Engineer: How does a helical binder grip a site made largely of loops, where acidic side chains and exposed backbone lie among hydrophobic patches? The target is a bacterial DUF2958 domain-containing protein, and the binder is an 88-residue minibinder.

Target sequence: MNSITSAALDQLPLSEIERVTFYKRDELTTDLISCEVCAANRDWFFHEEAQGWQLLLNHLAALPGFDADWFAAVSQPPFERSETIAYQRQ

Starting design: MSEEEREFMRRLMEKLRRMLREKVKREGRFTLRIAYEVRRYMVREVREFVKGIKDPYEKYFLSKEIIREFVKLLIEIFEEDLRRRLSQ

In silico complex, binder last:
Amino acid sequence: MNSITSAALDQLPLSEIERVTFYKRDELTTDLISCEVCAANRDWFFHEEAQGWQLLLNHLAALPGFDADWFAAVSQPPFERSETIAYQRQ
Amino acid sequence: MSEEEREFMRRLMEKLRRMLREKVKREGRFTLRIAYEVRRYMVREVREFVKGIKDPYEKYFLSKEIIREFVKLLIEIFEEDLRRRLSQ
Repeated sequence: MNSITSAALDQLPLSEIERVTFYKRDELTTDLISCEVCAANRDWFFHEEAQGWQLLLNHLAALPGFDADWFAAVSQPPFERSETIAYQRQ
Repeated sequence: MSEEEREFMRRLMEKLRRMLREKVKREGRFTLRIAYEVRRYMVREVREFVKGIKDPYEKYFLSKEIIREFVKLLIEIFEEDLRRRLSQ
């Protein structure tokens, strides 16, 4: 998804979110953070270069127990495939 | 970006350019395998350099600047090789 709007996020209410995973893939020309949001009946996929990425992050930060240290966990080391679960509904 | 980071970037890119040119000359053409081999070296050097940086945001954004410069370098070497081969 290349554009994230407030309207799109209204279709992803916090109460429906079951898991939030940040990850990087090992690619020749990029070191790009992506986000998978697993909701009740649908998975959402975003990447950090999408317009509105900060809107998504602000939205997810309101989840109870959302991991405030997710960026440090997923971003390091440079250029390595990585994955961190920032939120998991109990 | 600090003076130390700028100097590291300059020295790294100079080294990567030499490596790319030598590998292209040895193999006779630019290939994706060459690009991946030089990227692997770049990744090792960057990871070693950023060990001295504590802020994960600083590490990440420096790495993104480096990959941008690497991509420019790959394009430069590809075009150089294409011109050489078309002139033969």

Analyst: The structures and binding changes here are all computed, not measured in a lab. Binder helix 2 starts against target Leu28 and the loop around Phe79. Helix 3 reaches target Thr29, Glu48, Glu49 and Phe71. Each step is built on the working design, the best so far, and compared with it.

Engineer: Is binding preserved in the R39N+S63I variant?

Analyst: Binder Arg39, in helix 2, forms a salt bridge with target Asp26 and hydrogen bonds to the backbone of Glu27 and Leu28. Ser63, in helix 3, touches target Phe79. No, predicted binding is reduced, so neither substitution stays. Asn39 only rests against target Leu28, while Ile63 adds target Pro78. Asparagine may be too short to bond with the loop, though the two effects aren't separated.

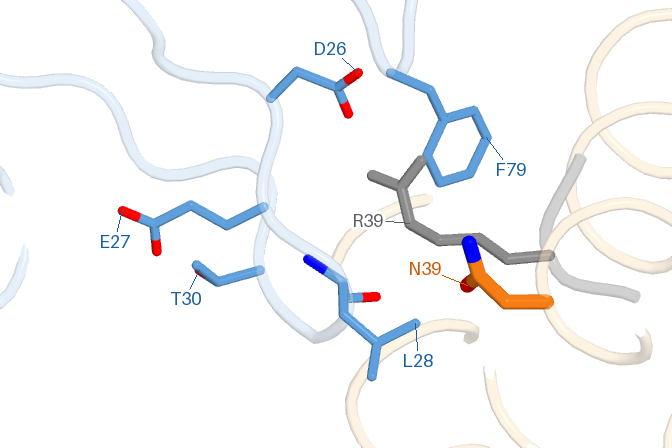
R39N beside target Asp26, Glu27 and Leu28, with the old side chain gray, the new one orange and target residues blue. These views use one predicted model apiece and draw its polar contacts as dashes; the text counts only contacts that most of the models share.

Engineer: What happens if we go with R39K+I67L?

Analyst: Binder Arg39 holds that loop, and Ile67, in helix 3, lies against target Thr29 and Phe79. Predicted binding improves greatly, and both substitutions enter the working design. Lys39 reproduces arginine's contacts, while Leu67 adds target Thr30 and Asp31. Leucine's shape may fit the loop better, but either change could be responsible.

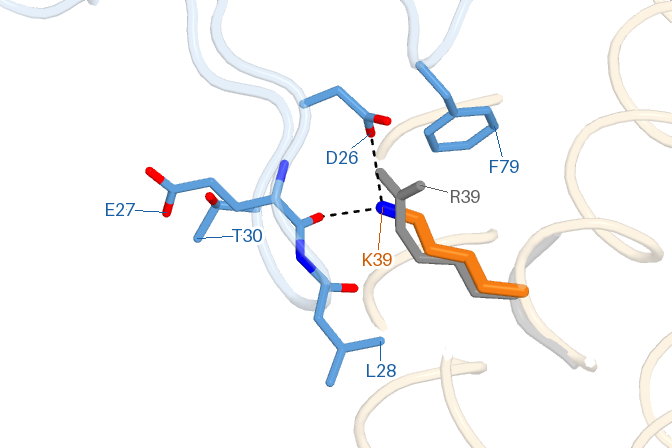
R39K with target Asp26, Glu27 and Leu28.

Engineer: Should Y60H be considered a gain-of-binding variant?

Analyst: Binder Tyr60, in helix 3, sits among target Ile33, Glu48, Phe71 and Ser75, hydrogen bonding to Glu48 and the backbone of Asp31 and Ile33. Yes, it gains predicted binding and is kept. His60 gives up the backbone bonds but retains the rest, and binder Arg68 gains a salt bridge with target Glu49. Perhaps the smaller ring lets the helix settle more comfortably.

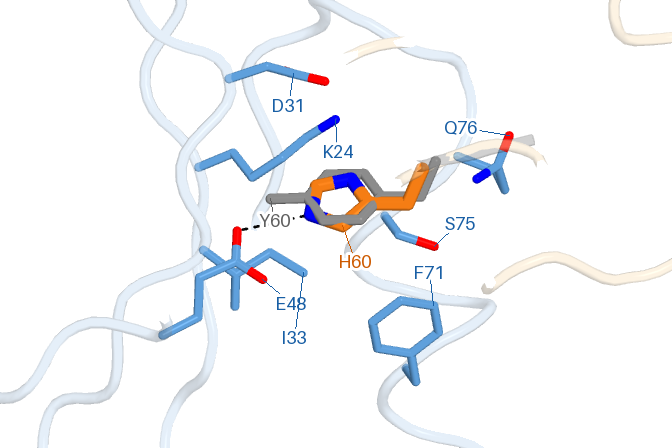
Y60H among target Ile33, Glu48, Phe71 and Ser75.

Engineer: Does Y36T+K64Y improve binding, or is it a liability?

Analyst: Binder Tyr36, in helix 2, covers target Leu28, and Lys64, in helix 3, pairs with target Glu48 and Glu49. It's a predicted liability and is dropped. Thr36 hardly reaches Leu28. Tyr64 meets target Asp31 and Leu32 and hydrogen bonds to Glu49, but cannot form salt bridges. Lost hydrophobic cover, lost charge or both could explain it.

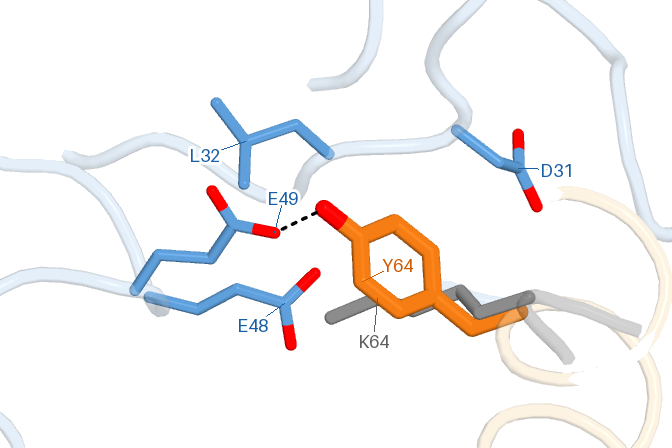
K64Y with target Asp31, Leu32, Glu48 and Glu49.

Engineer: Suppose we introduce Y57F+K59S. What happens to binding?

Analyst: In binder helix 3, Tyr57 leans on target Phe71 and Lys59 on target Gln76. Predicted binding stays put, as does the working design. Phe57 keeps the ring contact and Ser59 hydrogen bonds to Gln76, suggesting that neither the tyrosine hydroxyl nor this charge is essential.

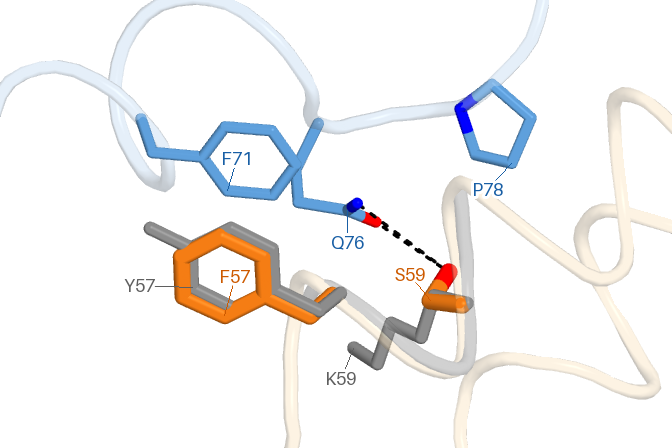
Y57F+K59S with target Phe71, Gln76 and Pro78.

Engineer: Does K39A+L67E outperform the working design?

Analyst: Binder Lys39 bonds to the backbone of target Glu27 and Leu28, and Leu67 nestles against target Thr29, Thr30, Asp31 and Phe79. No, it's predicted to underperform badly and is discarded. Ala39 loses those bonds. Glu67 finds a bond to the target's Asp31 backbone, but brings negative charge to an acidic loop. Both changes plausibly hurt.

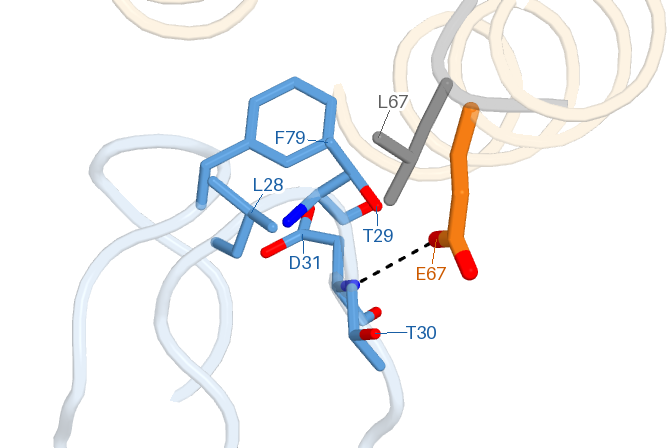
L67E with target Thr29, Thr30, Asp31 and Phe79.

Engineer: Is binding preserved with R47Q?

Analyst: Binder Arg47, in helix 2, lies along target Pro77 and Pro78, bonds to the Pro78 backbone and forms a salt bridge with Glu80. Yes, predicted binding is essentially preserved, though Arg47 stays. Gln47 keeps the backbone bond and hydrogen bonds to Glu80, so a neutral donor seems sufficient.

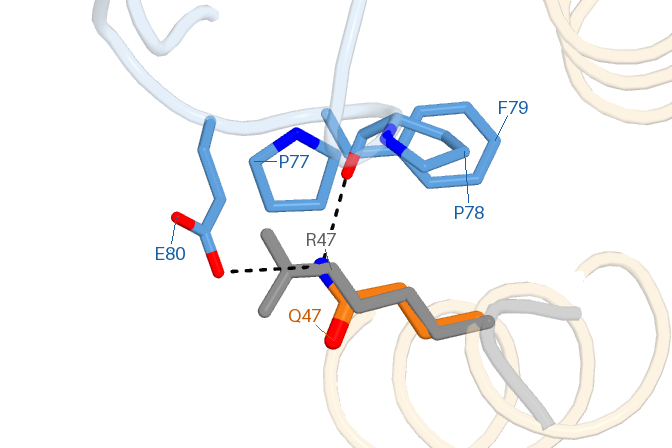
R47Q with target Pro77, Pro78 and Glu80.

Engineer: What happens to binding with K39R+R47G?

Analyst: Binder Lys39 holds the target's Leu28 loop, and Arg47 its Pro78 loop. Predicted binding gets much weaker, so the pair is rejected. Arg39 keeps the backbone bonds and adds one to target Phe79, whereas Gly47 makes no lasting contact. Glycine, which also tends to destabilize helices, is the likelier culprit, but the return to arginine may contribute.

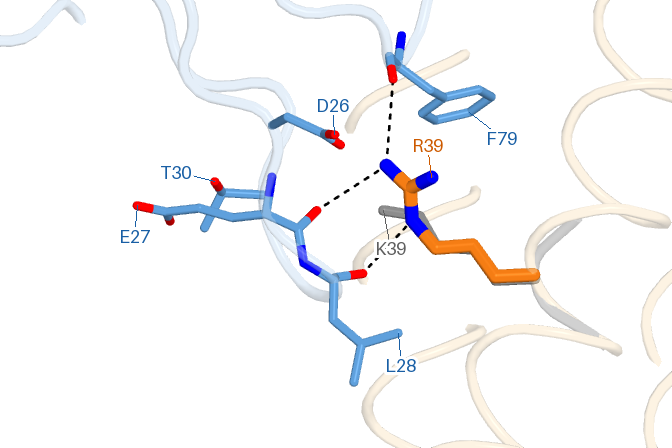
K39R with target Glu27, Leu28 and Phe79.

Engineer: Does Y57N count as a gain-of-binding variant?

Analyst: Binder Tyr57 has just target Phe71 as a partner. No, it loses a great deal of predicted binding, and tyrosine stays. Asn57 still touches Phe71, so the contacts alone don't explain this. A small polar side chain may cover that ring much less effectively.

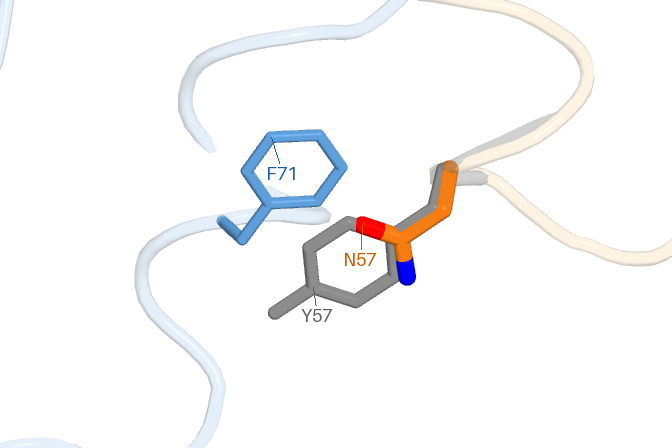
Y57N beside target Phe71.

Engineer: Is L86G an improvement or a liability?

Analyst: Binder Leu86, near the end of helix 3, has no persistent contact with the target. Neither: it's predicted to be neutral and isn't adopted. Gly86 makes no steady contact either, which probably explains the indifference.

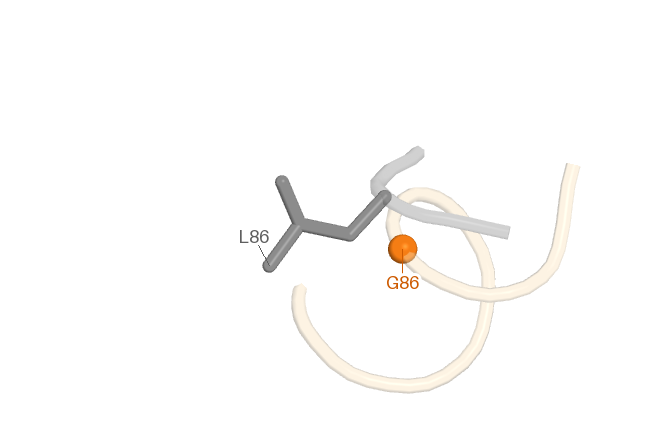
L86G, with no target residue close enough to be drawn.

Engineer: Say we introduce E27D+V43T. How does binding respond?

Analyst: The binder's own Glu27, in helix 1, lies off the interface, while Val43, in helix 2, touches target Phe79. Predicted binding increases, and both are carried forward. Asp27 remains out of contact, Thr43 still meets Phe79, and binder Val46 now reaches target Pro78. A subtle repacking is possible, but the contacts don't establish the cause or which substitution matters.

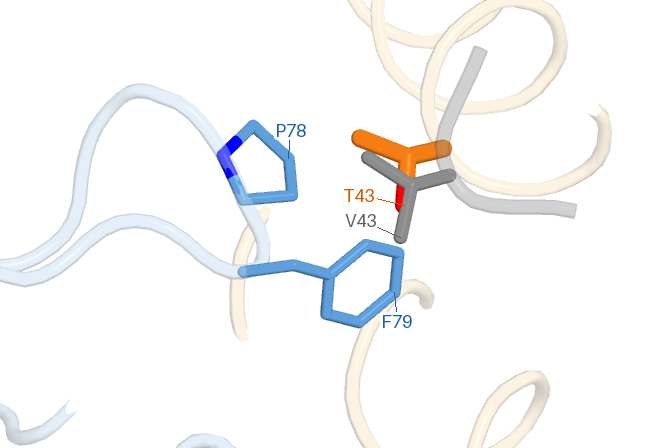
V43T with target Pro78 and Phe79.

Engineer: Does L32F+V71S outperform this working design?

Analyst: Binder Leu32, in helix 2, only grazes target Leu28, and binder Val71, in helix 3, rests on target Thr29. No, it's predicted to underperform and is set aside. Phe32 now lies against Leu28, and Ser71 still touches Thr29, so the contacts give no clear explanation. Serine's smaller nonpolar surface or phenylalanine's bulk might be the cost.

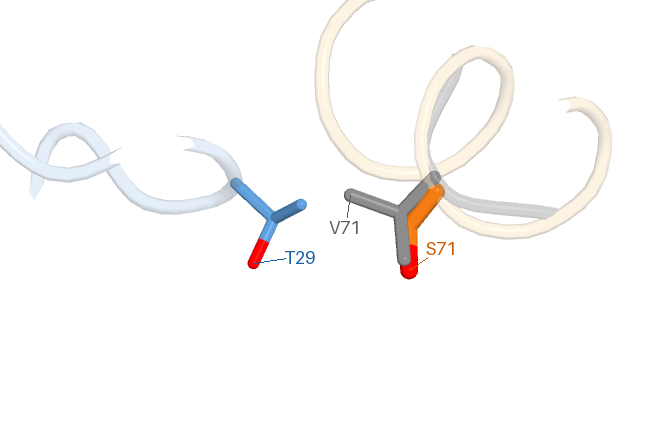
V71S beside target Thr29.

Engineer: Is binding preserved in K59N+L67S?

Analyst: Binder Lys59 touches target Gln76, and Leu67 spans the target's Thr29 loop and Phe79. No, predicted binding is reduced, and neither is kept. Asn59 adds a hydrogen bond to Gln76, but Ser67 scarcely reaches leucine's partners, and binder Lys39 loses its bond to target Leu28. An underfilled space at binder position 67 is the likelier cause.

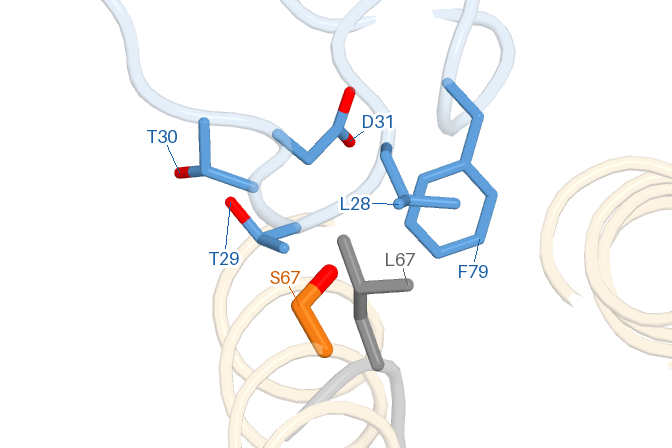
L67S with target Thr29, Thr30, Asp31 and Phe79.

Engineer: What happens if we go with L67R?

Analyst: Binder Leu67 lies against target Thr29, Thr30, Asp31 and Phe79, beside the stretch that Lys39 holds. Predicted binding gets far weaker, so leucine stays. Arg67 forms salt bridges with target Asp26 and Asp31 and bonds to the Glu27 and Leu28 backbone, while binder Lys39 loses those same backbone bonds. Arginine appears to displace its neighbor while giving up leucine's nonpolar fit.

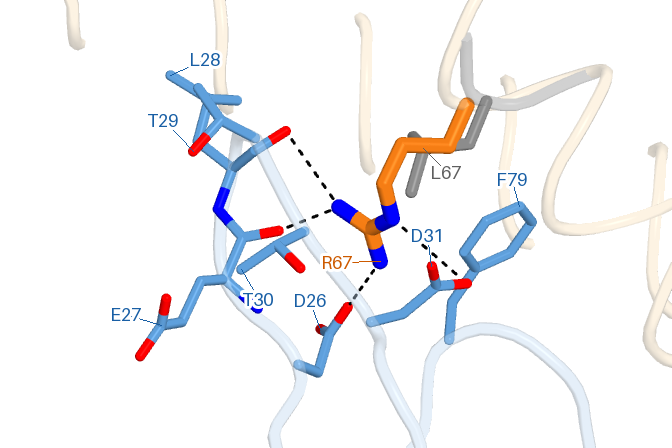
L67R with target Asp26, Glu27, Leu28 and Asp31.

Engineer: Should Y57F alone be considered a gain-of-binding variant?

Analyst: Binder Tyr57 sits against target Phe71. No, the predicted effect is neutral, and tyrosine remains. Phe57 keeps the contact. Taken with the asparagine result, this suggests that the ring matters and the hydroxyl is dispensable.

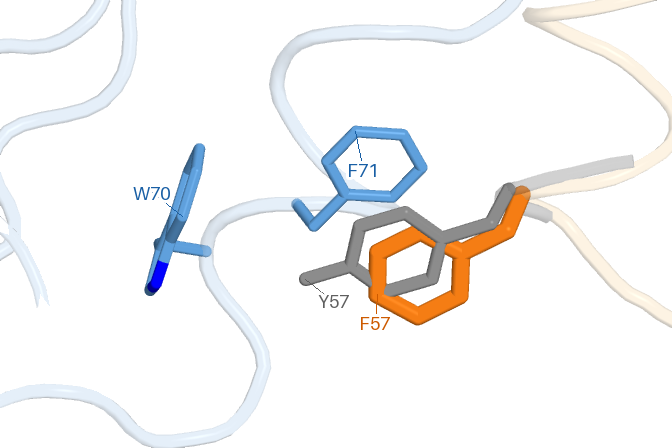
Y57F with target Trp70 and Phe71.

Engineer: Does Y57R+L67N improve binding, or is it a liability?

Analyst: Binder Tyr57 covers target Phe71, and Leu67 fits between the target's Thr29 loop and Phe79. It's a predicted liability and is dropped. Arg57 still touches Phe71. Asn67 keeps Phe79 but trades its loop packing for bonds to the target's Leu28 and Thr29 backbone. Polar groups seem poor replacements for these nonpolar surfaces, though the blame can't be divided.

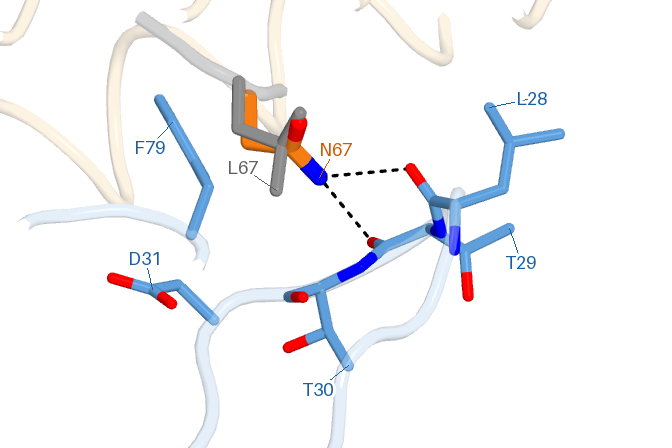
L67N with target Leu28, Thr29 and Phe79.

Engineer: Which design comes out best overall?

Analyst: The one carrying E27D+R39K+V43T+Y60H+I67L. Its predicted binding is far better than the starting design's, and its interface is modelled with confidence.

Final design: MSEEEREFMRRLMEKLRRMLREKVKRDGRFTLRIAYEVKRYMTREVREFVKGIKDPYEKHFLSKEILREFVKLLIEIFEEDLRRRLSQ

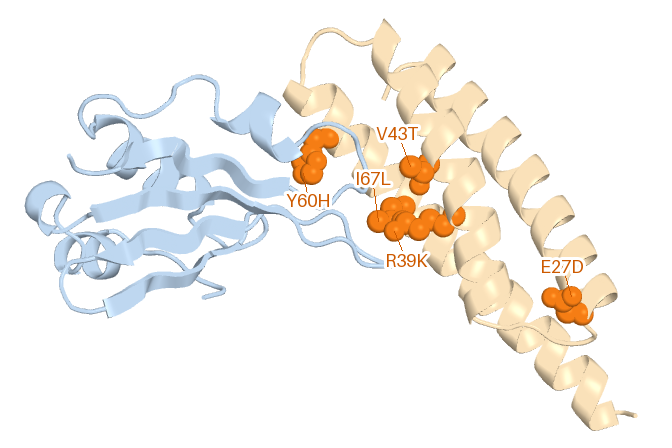
The whole final complex, with the target pale blue, the binder pale orange and side chains that differ from the start as orange spheres.

Engineer: So what does this target want from a binder?

Analyst: The predictions favor leucine at binder position 67, between the target's Thr29 loop and Phe79, and a long donor such as lysine at 39 for the backbone of target Glu27 and Leu28. They favor an aromatic ring at 57 against target Phe71, and histidine over tyrosine at 60. At 47, either arginine or glutamine serves target Pro78 and Glu80.

Evidence from paired substitutions is less certain, but supports keeping binder Tyr36 on target Leu28, Thr43 on target Phe79, Val71 on target Thr29, and Lys64 beside target Glu48 and Glu49. Binder positions 59 and 86 appear more tolerant.

The predictions argue against asparagine at 57 and, with that same doubt about pairs, short side chains at 39 and glycine at 47. Every variant with a charged or polar residue at 67 fares worse, even when it gains hydrogen bonds or salt bridges. Acidic as this site is, the favored design keeps its nonpolar contacts and places polar partners around them.